Researcher: The target is the PH domain of Dok-7 from Takifugu rubripes: SVVVEGYARLRDGKKWKTRWLVLRKPSPVADCLLLLVFKDKSDKVQGNKERLSATLEELCGLEVGPWYEGVAFTLAILCLTQTTLLGFDSKEALLAWDARLRYSLG

The starting nanobody, numbered sequentially along its chain, is: EVQLVESGGGVVQPGGSLRLSCAASGFTLSEYFMSWVRQAPGKGPEWVSAIGASGDGAYYADSVKGRFTISRDNSKNTLYLQMNSLRPEDTALYYCAKDNSPSERPLRGHSSQGTLVTVSS

Computed backbone of the complex, before any changes:
């Protein structure tokens, strides 16, 4: 089931990329998240192929991060050896995603 | 070949400090998130800290916030963990890891040996 979706910036190497992100659990009992990355909402709604699909395993936590590379509102999804860094244009968006993820993982 | 070599561990009394180093070879450290992970005897691995590619974003487990500082020196291709106010529960094998961020071509990069930190009177 979908935990949260919407536009956000995704840190991919040395660049922020604005994408329609879908974070979902593969099952109600899963201890991981599935990240689907679409160019835009239209691609997701039309059922077009995602640009990236990743399983975020061995979740360790969520951190509201500091300013990073020009983005003031960041959220890190921390796995044992993998960090998925998200960026938002407002604190309100950041806190909404943080709350949705914490509730679902929690 | 990707290699990560940890050093700086040792025996220290509670309240003491240690600085761990992680020398990277076979890849450019500045292009990746890097993390520190520890494993206490008889327990599973525990994430400790992560740092962004440019060194601006640093993240810490609640158990070490305010006491540990992660940093990197990209000119030396080396990651550091400054550990202050050490406690017996910080005793563990510490190792660094190259972060495998979501990407079209993820790299597997887990360090081999680690460096042992023992905090005891």
């Amino acid at each position: 089931s979908v935990v949260v979706e919407g536009y956000a910036r995704l840190r991919d190497g040395k660049k922020w990329k604005t994408r329609w992100l879908v974070l979902r659990k593969p099952s109600p009992v899963a201890d991981c998240l599935l990240l689907l990355v679409f160019k835009d909402k239209s691609d997701k709604v039309q059922g077009n192929k995602e640009r990236l699909s990743a399983t975020l395993e061995e979740l360790c936590g969520l951190e509201v991060g500091p300013w990073y590379e020009g983005v003031a509102f960041t959220l890190a999804i921390l796995c044992l050896t993998q960090t998925t860094l998200l960026g938002f244009d407002s604190k309100e968006a950041l806190l909404a995603w943080d709350a949705r993820l914490r509730y679902s993982l929690g | 070949e990707v290699q990560l070599v940890e050093s700086g561990g040792g025996v220290v009394q509670p309240g003491g400090s240690l600085r761990l180093s992680c020398a990277a070879s076979g890849f450019t450290l500045s292009e990746y998130f890097m993390s520190w992970v520890r494993q206490a005897p008889g327990k599973g691995p525990e994430w400790v800290s992560a740092i962004g590619a440019s060194g601006d974003g640093a993240y810490y487990a609640d158990s070490v916030k305010g006491r540990f500082t992660i940093s990197r020196d990209n000119s030396k291709n080396t990651l550091y963990l400054q550990m202050n106010s050490l406690r017996p529960e910080d005793t563990a094998l510490y190792y660094c890891a190259k972060d495998n961020s979501p990407s079209e071509r993820p790299l597997r990069g887990h360090s081999s040996q680690g460096t042992l930190v023992t905090v005891s009177s």

Where does it sit?

Modeller: It covers several strands and their adjoining loops. The binder's Phe33 rests on target Tyr68, Thr83 and Leu85, while its Val37, Pro45 and Trp47 gather around target Leu80. Binder residues Asp99, Asn100 and Pro102 meet the target stretch from Thr81 to Thr84. These structures and all the binding effects are model predictions, so experiments might show something different.

Researcher: What does the first trial give, with aspartate in place of the binder's Ala50?

Modeller: Computed binding goes down from the start, our running best. Ala50 just grazes target Thr83, and the variant has no reliable pose. A charge may be hard to accommodate so near target Leu78.

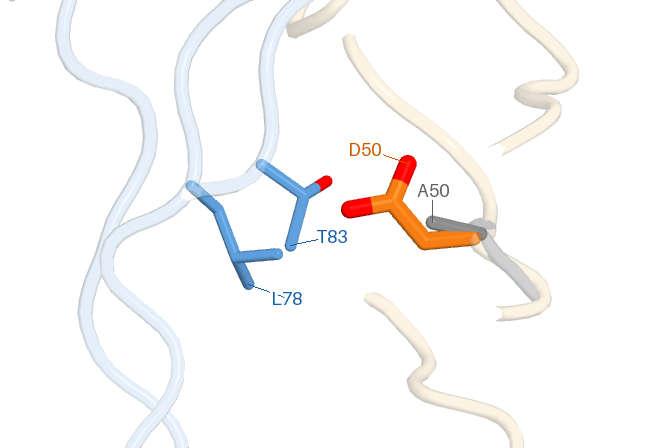
Aspartate in place of Ala50, overlaid on the earlier pose, with the old side chain gray, the new one orange and target Leu78 and Thr83 blue. In every panel, a dashed line is a polar contact in that particular model; the text goes by what most predictions agree on, which may be fewer bonds.

Researcher: And phenylalanine in place of Gly52?

Modeller: That scores below the running best. Gly52 only brushes target Tyr68, and the variant cannot be placed with confidence. A rigid ring may fit poorly here, which need not apply to flexible side chains.

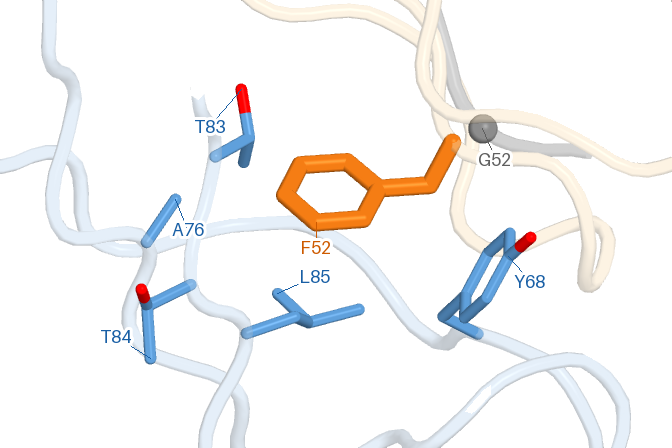
Phenylalanine in place of Gly52, overlaid on the earlier pose near target Tyr68, Thr83 and Leu85.

Researcher: What about lysine in place of Phe33?

Modeller: It is expected to be a weaker binder. The ring lies against target Tyr68, Thr83 and Leu85, a largely nonpolar patch that probably suits a charged group poorly. No dependable pose emerges with lysine.

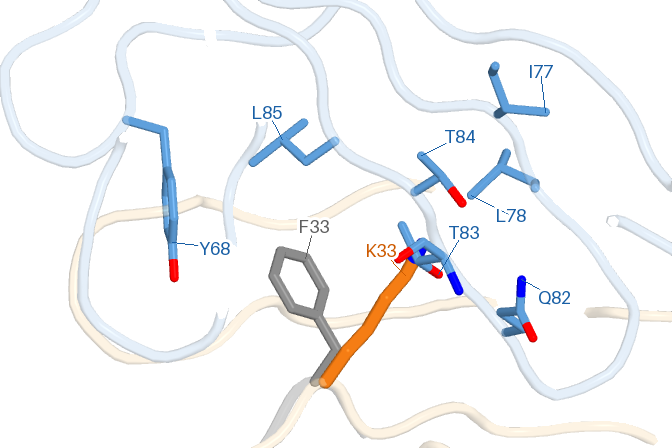
Lysine in place of Phe33, overlaid on the earlier pose near target Tyr68, Thr83 and Leu85.

Researcher: How does tyrosine in place of Asn100 fare?

Modeller: Computed binding drops. Asn100 makes a backbone-to-backbone hydrogen bond with target Thr81. Tyrosine has the same backbone groups, so its bulk may disturb their alignment, though the variant's pose is too uncertain to tell.

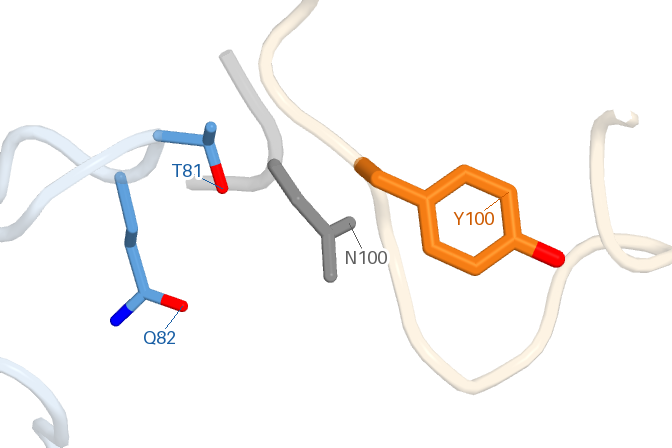
Tyrosine in place of Asn100, overlaid on the earlier pose beside target Thr81 and Gln82.

Researcher: Take serine in place of Glu31 together with lysine in place of Gly52.

Modeller: The pair scores below the running best, with no clear placement. Glu31 lies against target Lys14, so serine may forfeit a favorable charge pairing, while the new lysine brings a charge near target Tyr68. Either could be responsible.

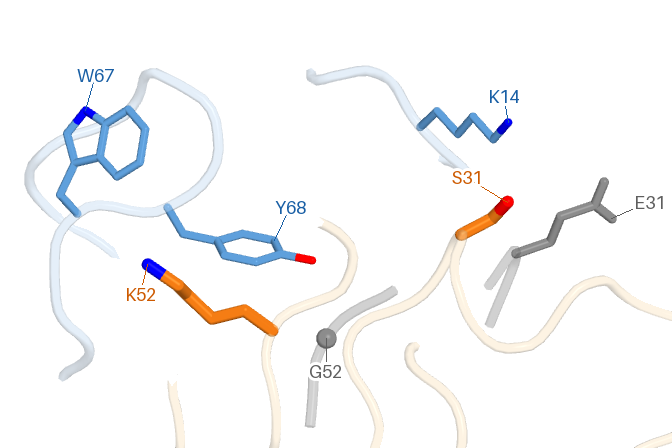
Serine in place of Glu31 and lysine in place of Gly52, with target Lys14, Trp67 and Tyr68.

Researcher: What happens with glycine in place of Asn100?

Modeller: A weaker binder is expected, and its pose is unresolved. Glycine could still bond to the backbone of target Thr81, but its flexibility may leave the loop less ready to do so. Both a larger and a smaller residue thus fall short of asparagine.

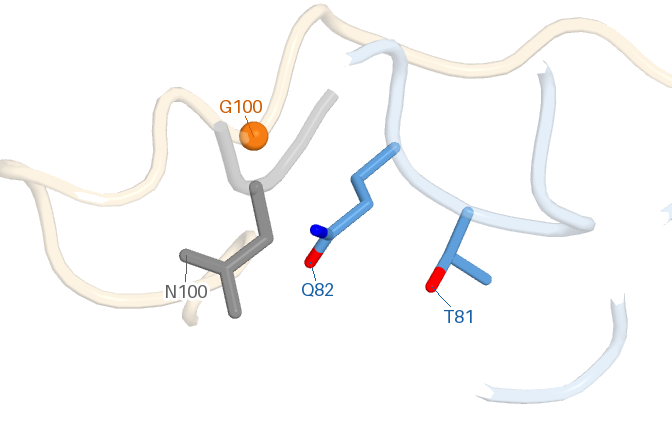
Glycine in place of Asn100, with target Thr81 and Gln82.

Researcher: And isoleucine in place of Asp56, plus tryptophan in place of Ser103?

Modeller: Computed binding goes down. Asp56 skims target Pro66 and Trp67, and Ser103 skims target Asp12 and Leu52. Larger nonpolar groups might crowd these edges, but without a trustworthy pose the contacts do not explain the loss.

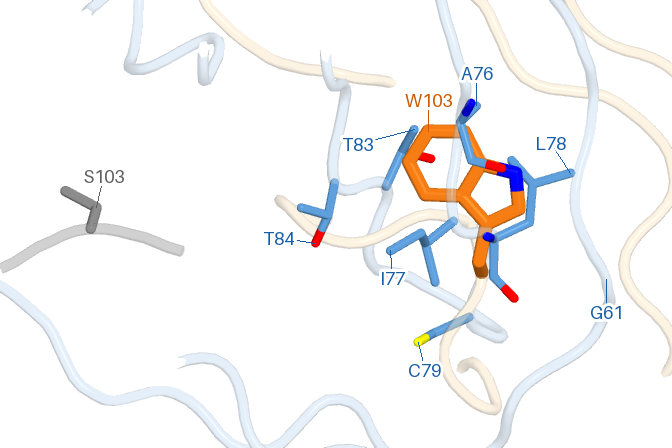
Tryptophan in place of Ser103, overlaid on the earlier pose near target Leu78, Thr83 and Thr84.

Researcher: What about alanine in place of Phe33 with serine in place of Pro102?

Modeller: This variant scores below the running best and has no settled pose. Alanine removes the ring that meets target Tyr68, and serine replaces a proline nestled against target Leu35, Ala54, Gln82 and Thr84. Both plausibly cost nonpolar packing, in unknown shares.

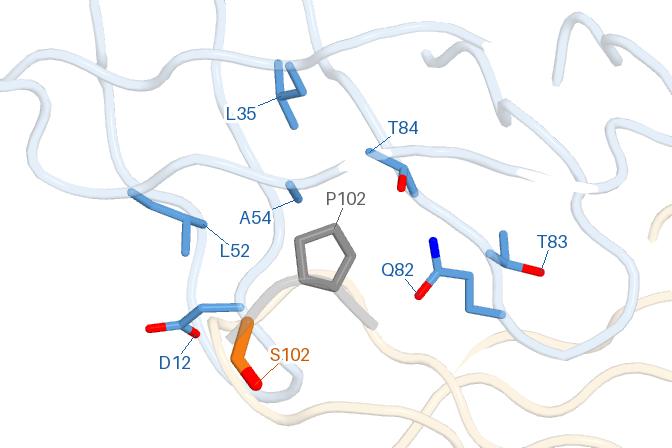
Serine in place of Pro102, with target Leu35, Ala54, Gln82 and Thr84.

Researcher: How do tryptophan in place of Ala58 and tyrosine in place of Asp99 do together?

Modeller: They are expected to make a weaker binder. Ala58 lightly touches target Pro66, while Asp99 sits against target Gln82 and Thr83, hydrogen bonding to the latter. Either ring might be too large, but the new contacts are uncertain.

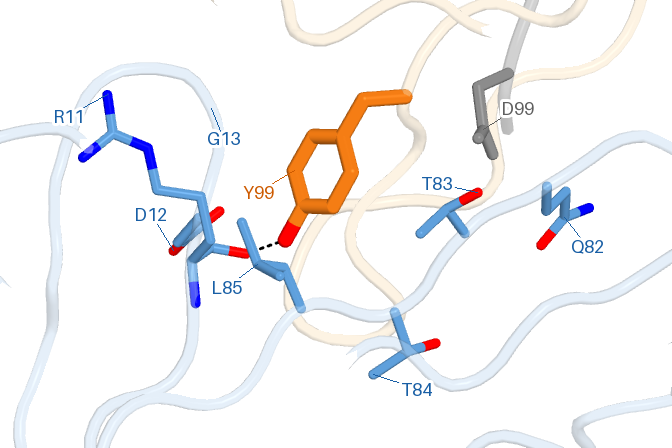
Tyrosine in place of Asp99, with target Asp12, Gln82 and Thr83.

Researcher: Consider threonine in place of Asp56 and tyrosine in place of Ser101.

Modeller: Computed binding falls. Both original residues are marginal contacts, Asp56 with target Pro66 and Trp67, and Ser101 with target Gln82 and Thr83. The variant lacks a reliable pose, so the cause stays open.

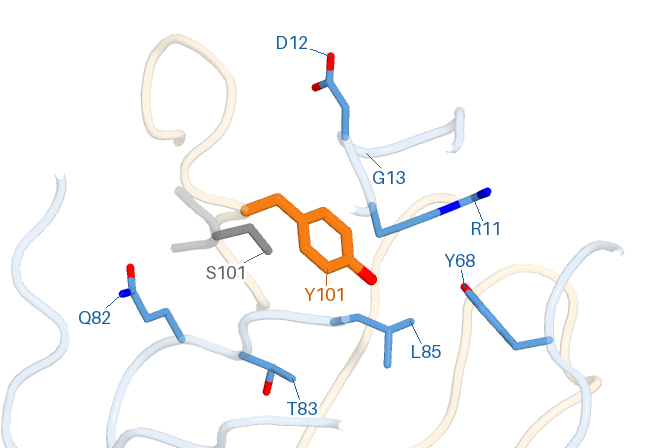
Tyrosine in place of Ser101, with target Asp12, Gln82 and Thr83.

Researcher: And serine in place of Gly52, combined with glycine in place of Asn100?

Modeller: That scores below the running best, with its placement in doubt. Glycine at 100, where the backbone bonds to target Thr81, is already unfavorable alone and could account for this. We learn little about serine beside target Tyr68.

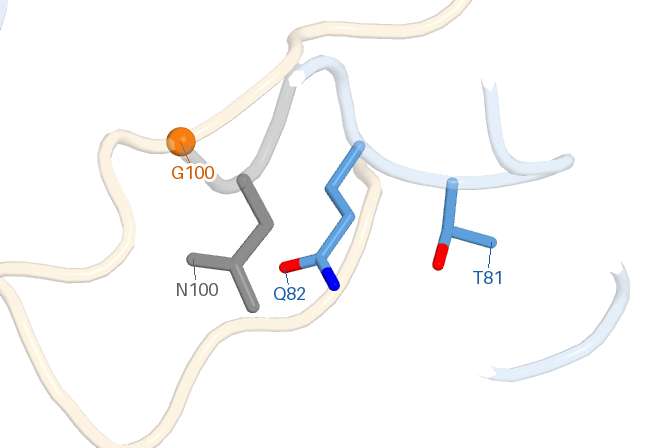
Glycine in place of Asn100, beside target Thr81 and Gln82.

Researcher: What does proline in place of Asp56 do?

Modeller: It sends computed binding down. Asp56 hardly engages target Pro66 and Trp67, and the variant gives no firm contacts to compare. Proline restricts the backbone and removes its amide hydrogen, which may distort this binder loop.

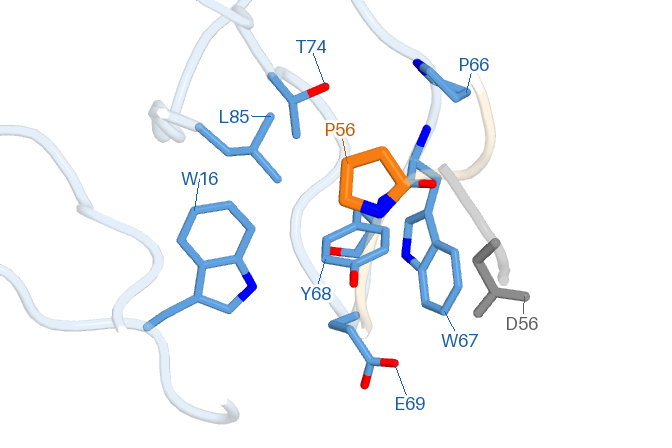
Proline in place of Asp56, overlaid on the earlier pose near target Pro66, Trp67 and Tyr68.

Researcher: How about leucine in place of Ser54?

Modeller: The result is expected to be a weaker binder. Ser54 sits at the fringe of target Tyr68 and Glu69. A greasy side chain may be unwelcome beside that glutamate, although there is no convincing pose to check.

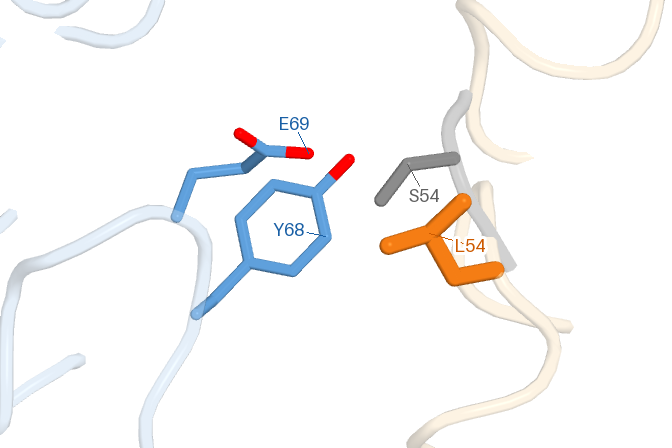
Leucine in place of Ser54, with target Tyr68 and Glu69.

Researcher: And tyrosine in place of Ala50 alongside leucine in place of Ala53?

Modeller: They score below the running best, which is still the starting design. Ala50 is just within reach of target Thr83, and the backbone of Ala53 hydrogen bonds to target Tyr68. Added bulk at either could push the surfaces apart, but the variant's position is unclear.

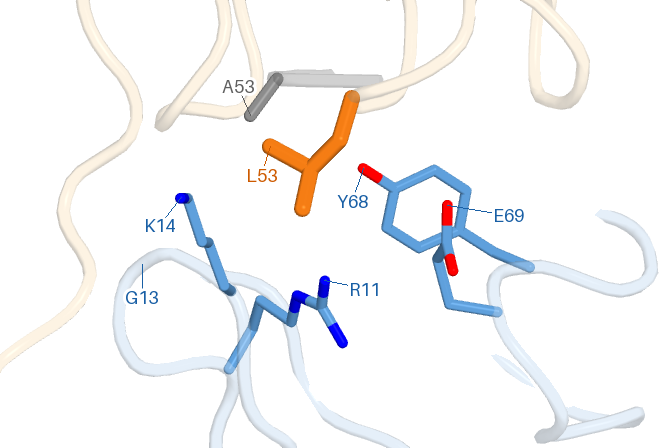
Leucine in place of Ala53, with target Lys14, Tyr68 and Glu69.

Researcher: What happens with leucine in place of Asp99?

Modeller: Computed binding goes up, and this becomes the running best. Leucine keeps the packing against target Thr83 while giving up aspartate's hydrogen bond to it and the contact with target Gln82. Burying a charge probably costs more than that bond repays. The pose also shifts: binder Val37 and Pro45 reach target Cys60, and binder Trp47 gains a contact with target Glu63 as binder Tyr59 loses its own.

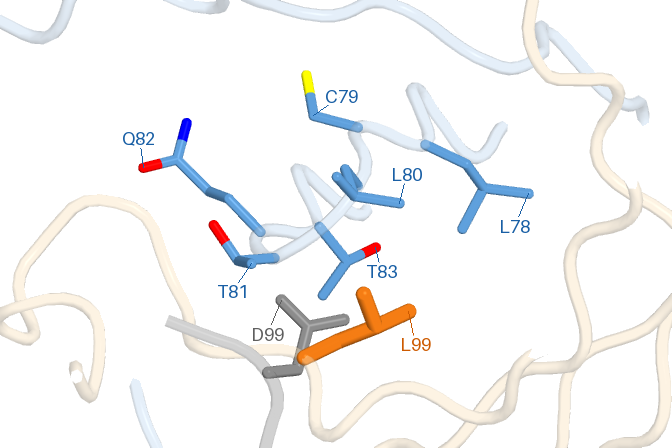
Leucine in place of Asp99, with target Leu78, Thr81, Gln82 and Thr83.

Researcher: With Leu99 carried forward, what about glycine in place of Arg105?

Modeller: It scores below the running best, so arginine stays. Arg105 has no lasting target contact, and glycine only grazes target Gln82. Elsewhere, binder Ser101 gains a hydrogen bond to target Asp12 and binder Ser103 meets target Leu52, but binder Phe33 loses target Leu85. The effect may be indirect, through the loop's shape.

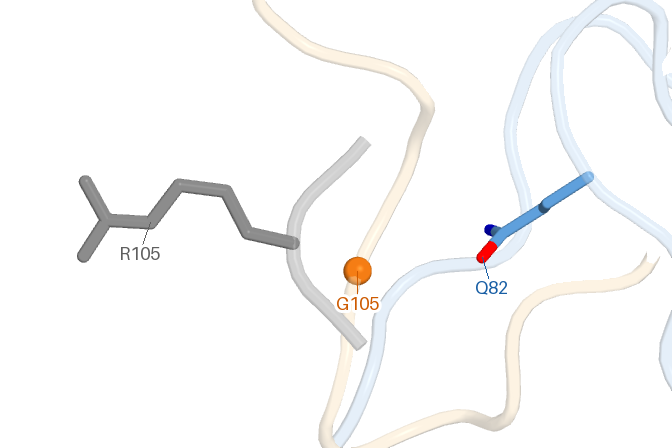
Glycine in place of Arg105, with target Gln82.

Researcher: And phenylalanine in place of Leu29 together with glutamine in place of Gly52?

Modeller: This is expected to be a far stronger binder, and both mutations join the running best. Gln52 lies against target Tyr68, which glycine scarcely reaches, while position 29 makes no steady target contact before or after. In the shifted pose, binder Tyr59 gains target Glu63 and Ala76, and binder Ser103 gains target Leu52. Binder Val37 and Pro45 leave target Cys60, and binder Ala53 loses its backbone bond to target Tyr68.

A flexible glutamine may fit against that ring where the earlier phenylalanine at 52 could not, though the surrounding design differs too. Phe29 might also help from within the binder, so neither mutation gets sole credit.

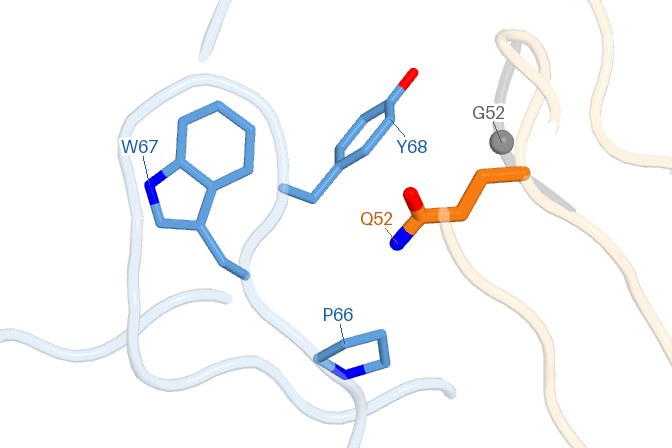
Glutamine in place of Gly52, with target Pro66, Trp67 and Tyr68.

Researcher: How does aspartate in place of Pro102 fare on that design?

Modeller: Computed binding goes down sharply, and proline is kept. Pro102 now rests on target Leu35 and Thr84, whereas the variant has no credible pose. Aspartate probably both loosens the loop and brings a charge to a spot suited to a nonpolar ring.

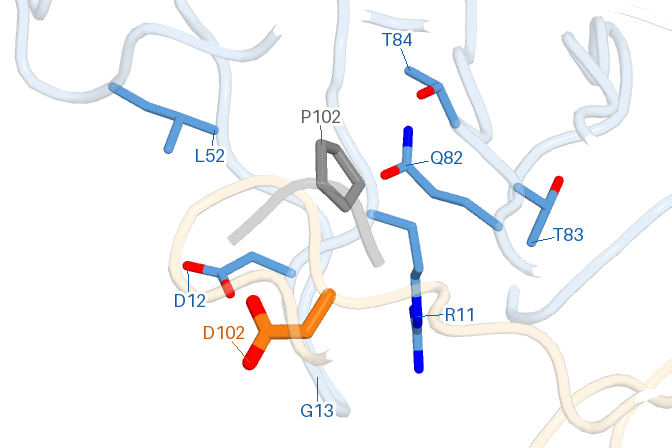
Aspartate in place of Pro102, overlaid on the earlier pose near target Asp12, Leu52, Gln82 and Thr84.

Researcher: What about methionine in place of Gln52?

Modeller: It scores about level with the running best, which keeps glutamine. Methionine also lies against target Tyr68 and adds target Pro66, while binder Tyr59 loses its contact with that proline. This suggests that length and flexibility matter more here than glutamine's amide.

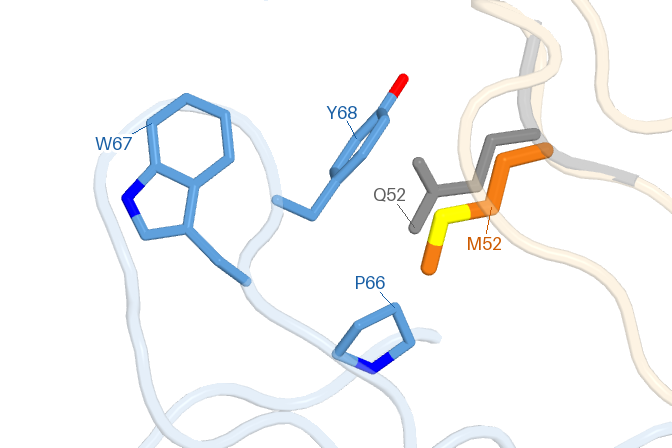
Methionine in place of Gln52, with target Pro66, Trp67 and Tyr68.

Researcher: Which design ranks highest overall?

Modeller: The one carrying Phe29, Gln52 and Leu99. It scores far above the start, and its predicted interface is confident. Its sequence is: EVQLVESGGGVVQPGGSLRLSCAASGFTFSEYFMSWVRQAPGKGPEWVSAIQASGDGAYYADSVKGRFTISRDNSKNTLYLQMNSLRPEDTALYYCAKLNSPSERPLRGHSSQGTLVTVSS

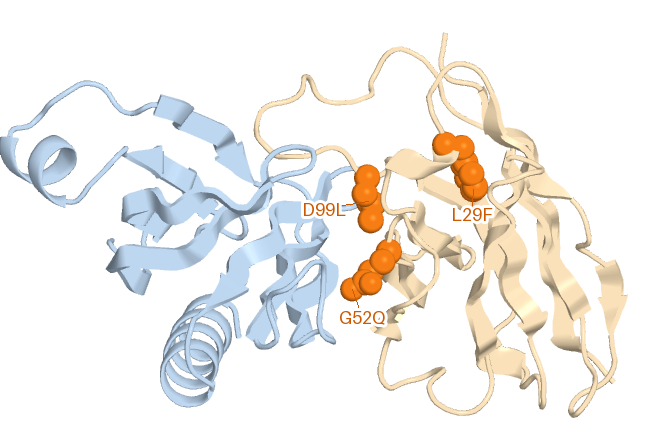
The whole final complex, with the target pale blue, the binder pale orange and the side chains of Phe29, Gln52 and Leu99 as orange spheres.

Researcher: So what does this target want from a binder?

Modeller: Along target Thr81 to Thr84, the predictions favor nonpolar packing combined with backbone pairing. In the binder, that means leucine at 99, asparagine at 100 with its backbone bonded to target Thr81 and Thr83, and proline at 102 against target Leu35 and Thr84. Around target Tyr68, they favor the ring of Phe33 and a long, flexible, uncharged residue at 52, either glutamine or methionine, both seen only alongside Phe29 and Leu99.

The modelled interface also uses binder Val37 and Pro45 on target Leu80, binder Trp47 and Tyr59 around target Glu63, and a salt bridge from binder Glu31 to target Lys14, though no trial isolates these. The predictions disfavor charge at binder positions 33, 50, 99 and 102, glycine at 100 or 105, tyrosine at 100, phenylalanine at 52, leucine at 54 and proline at 56.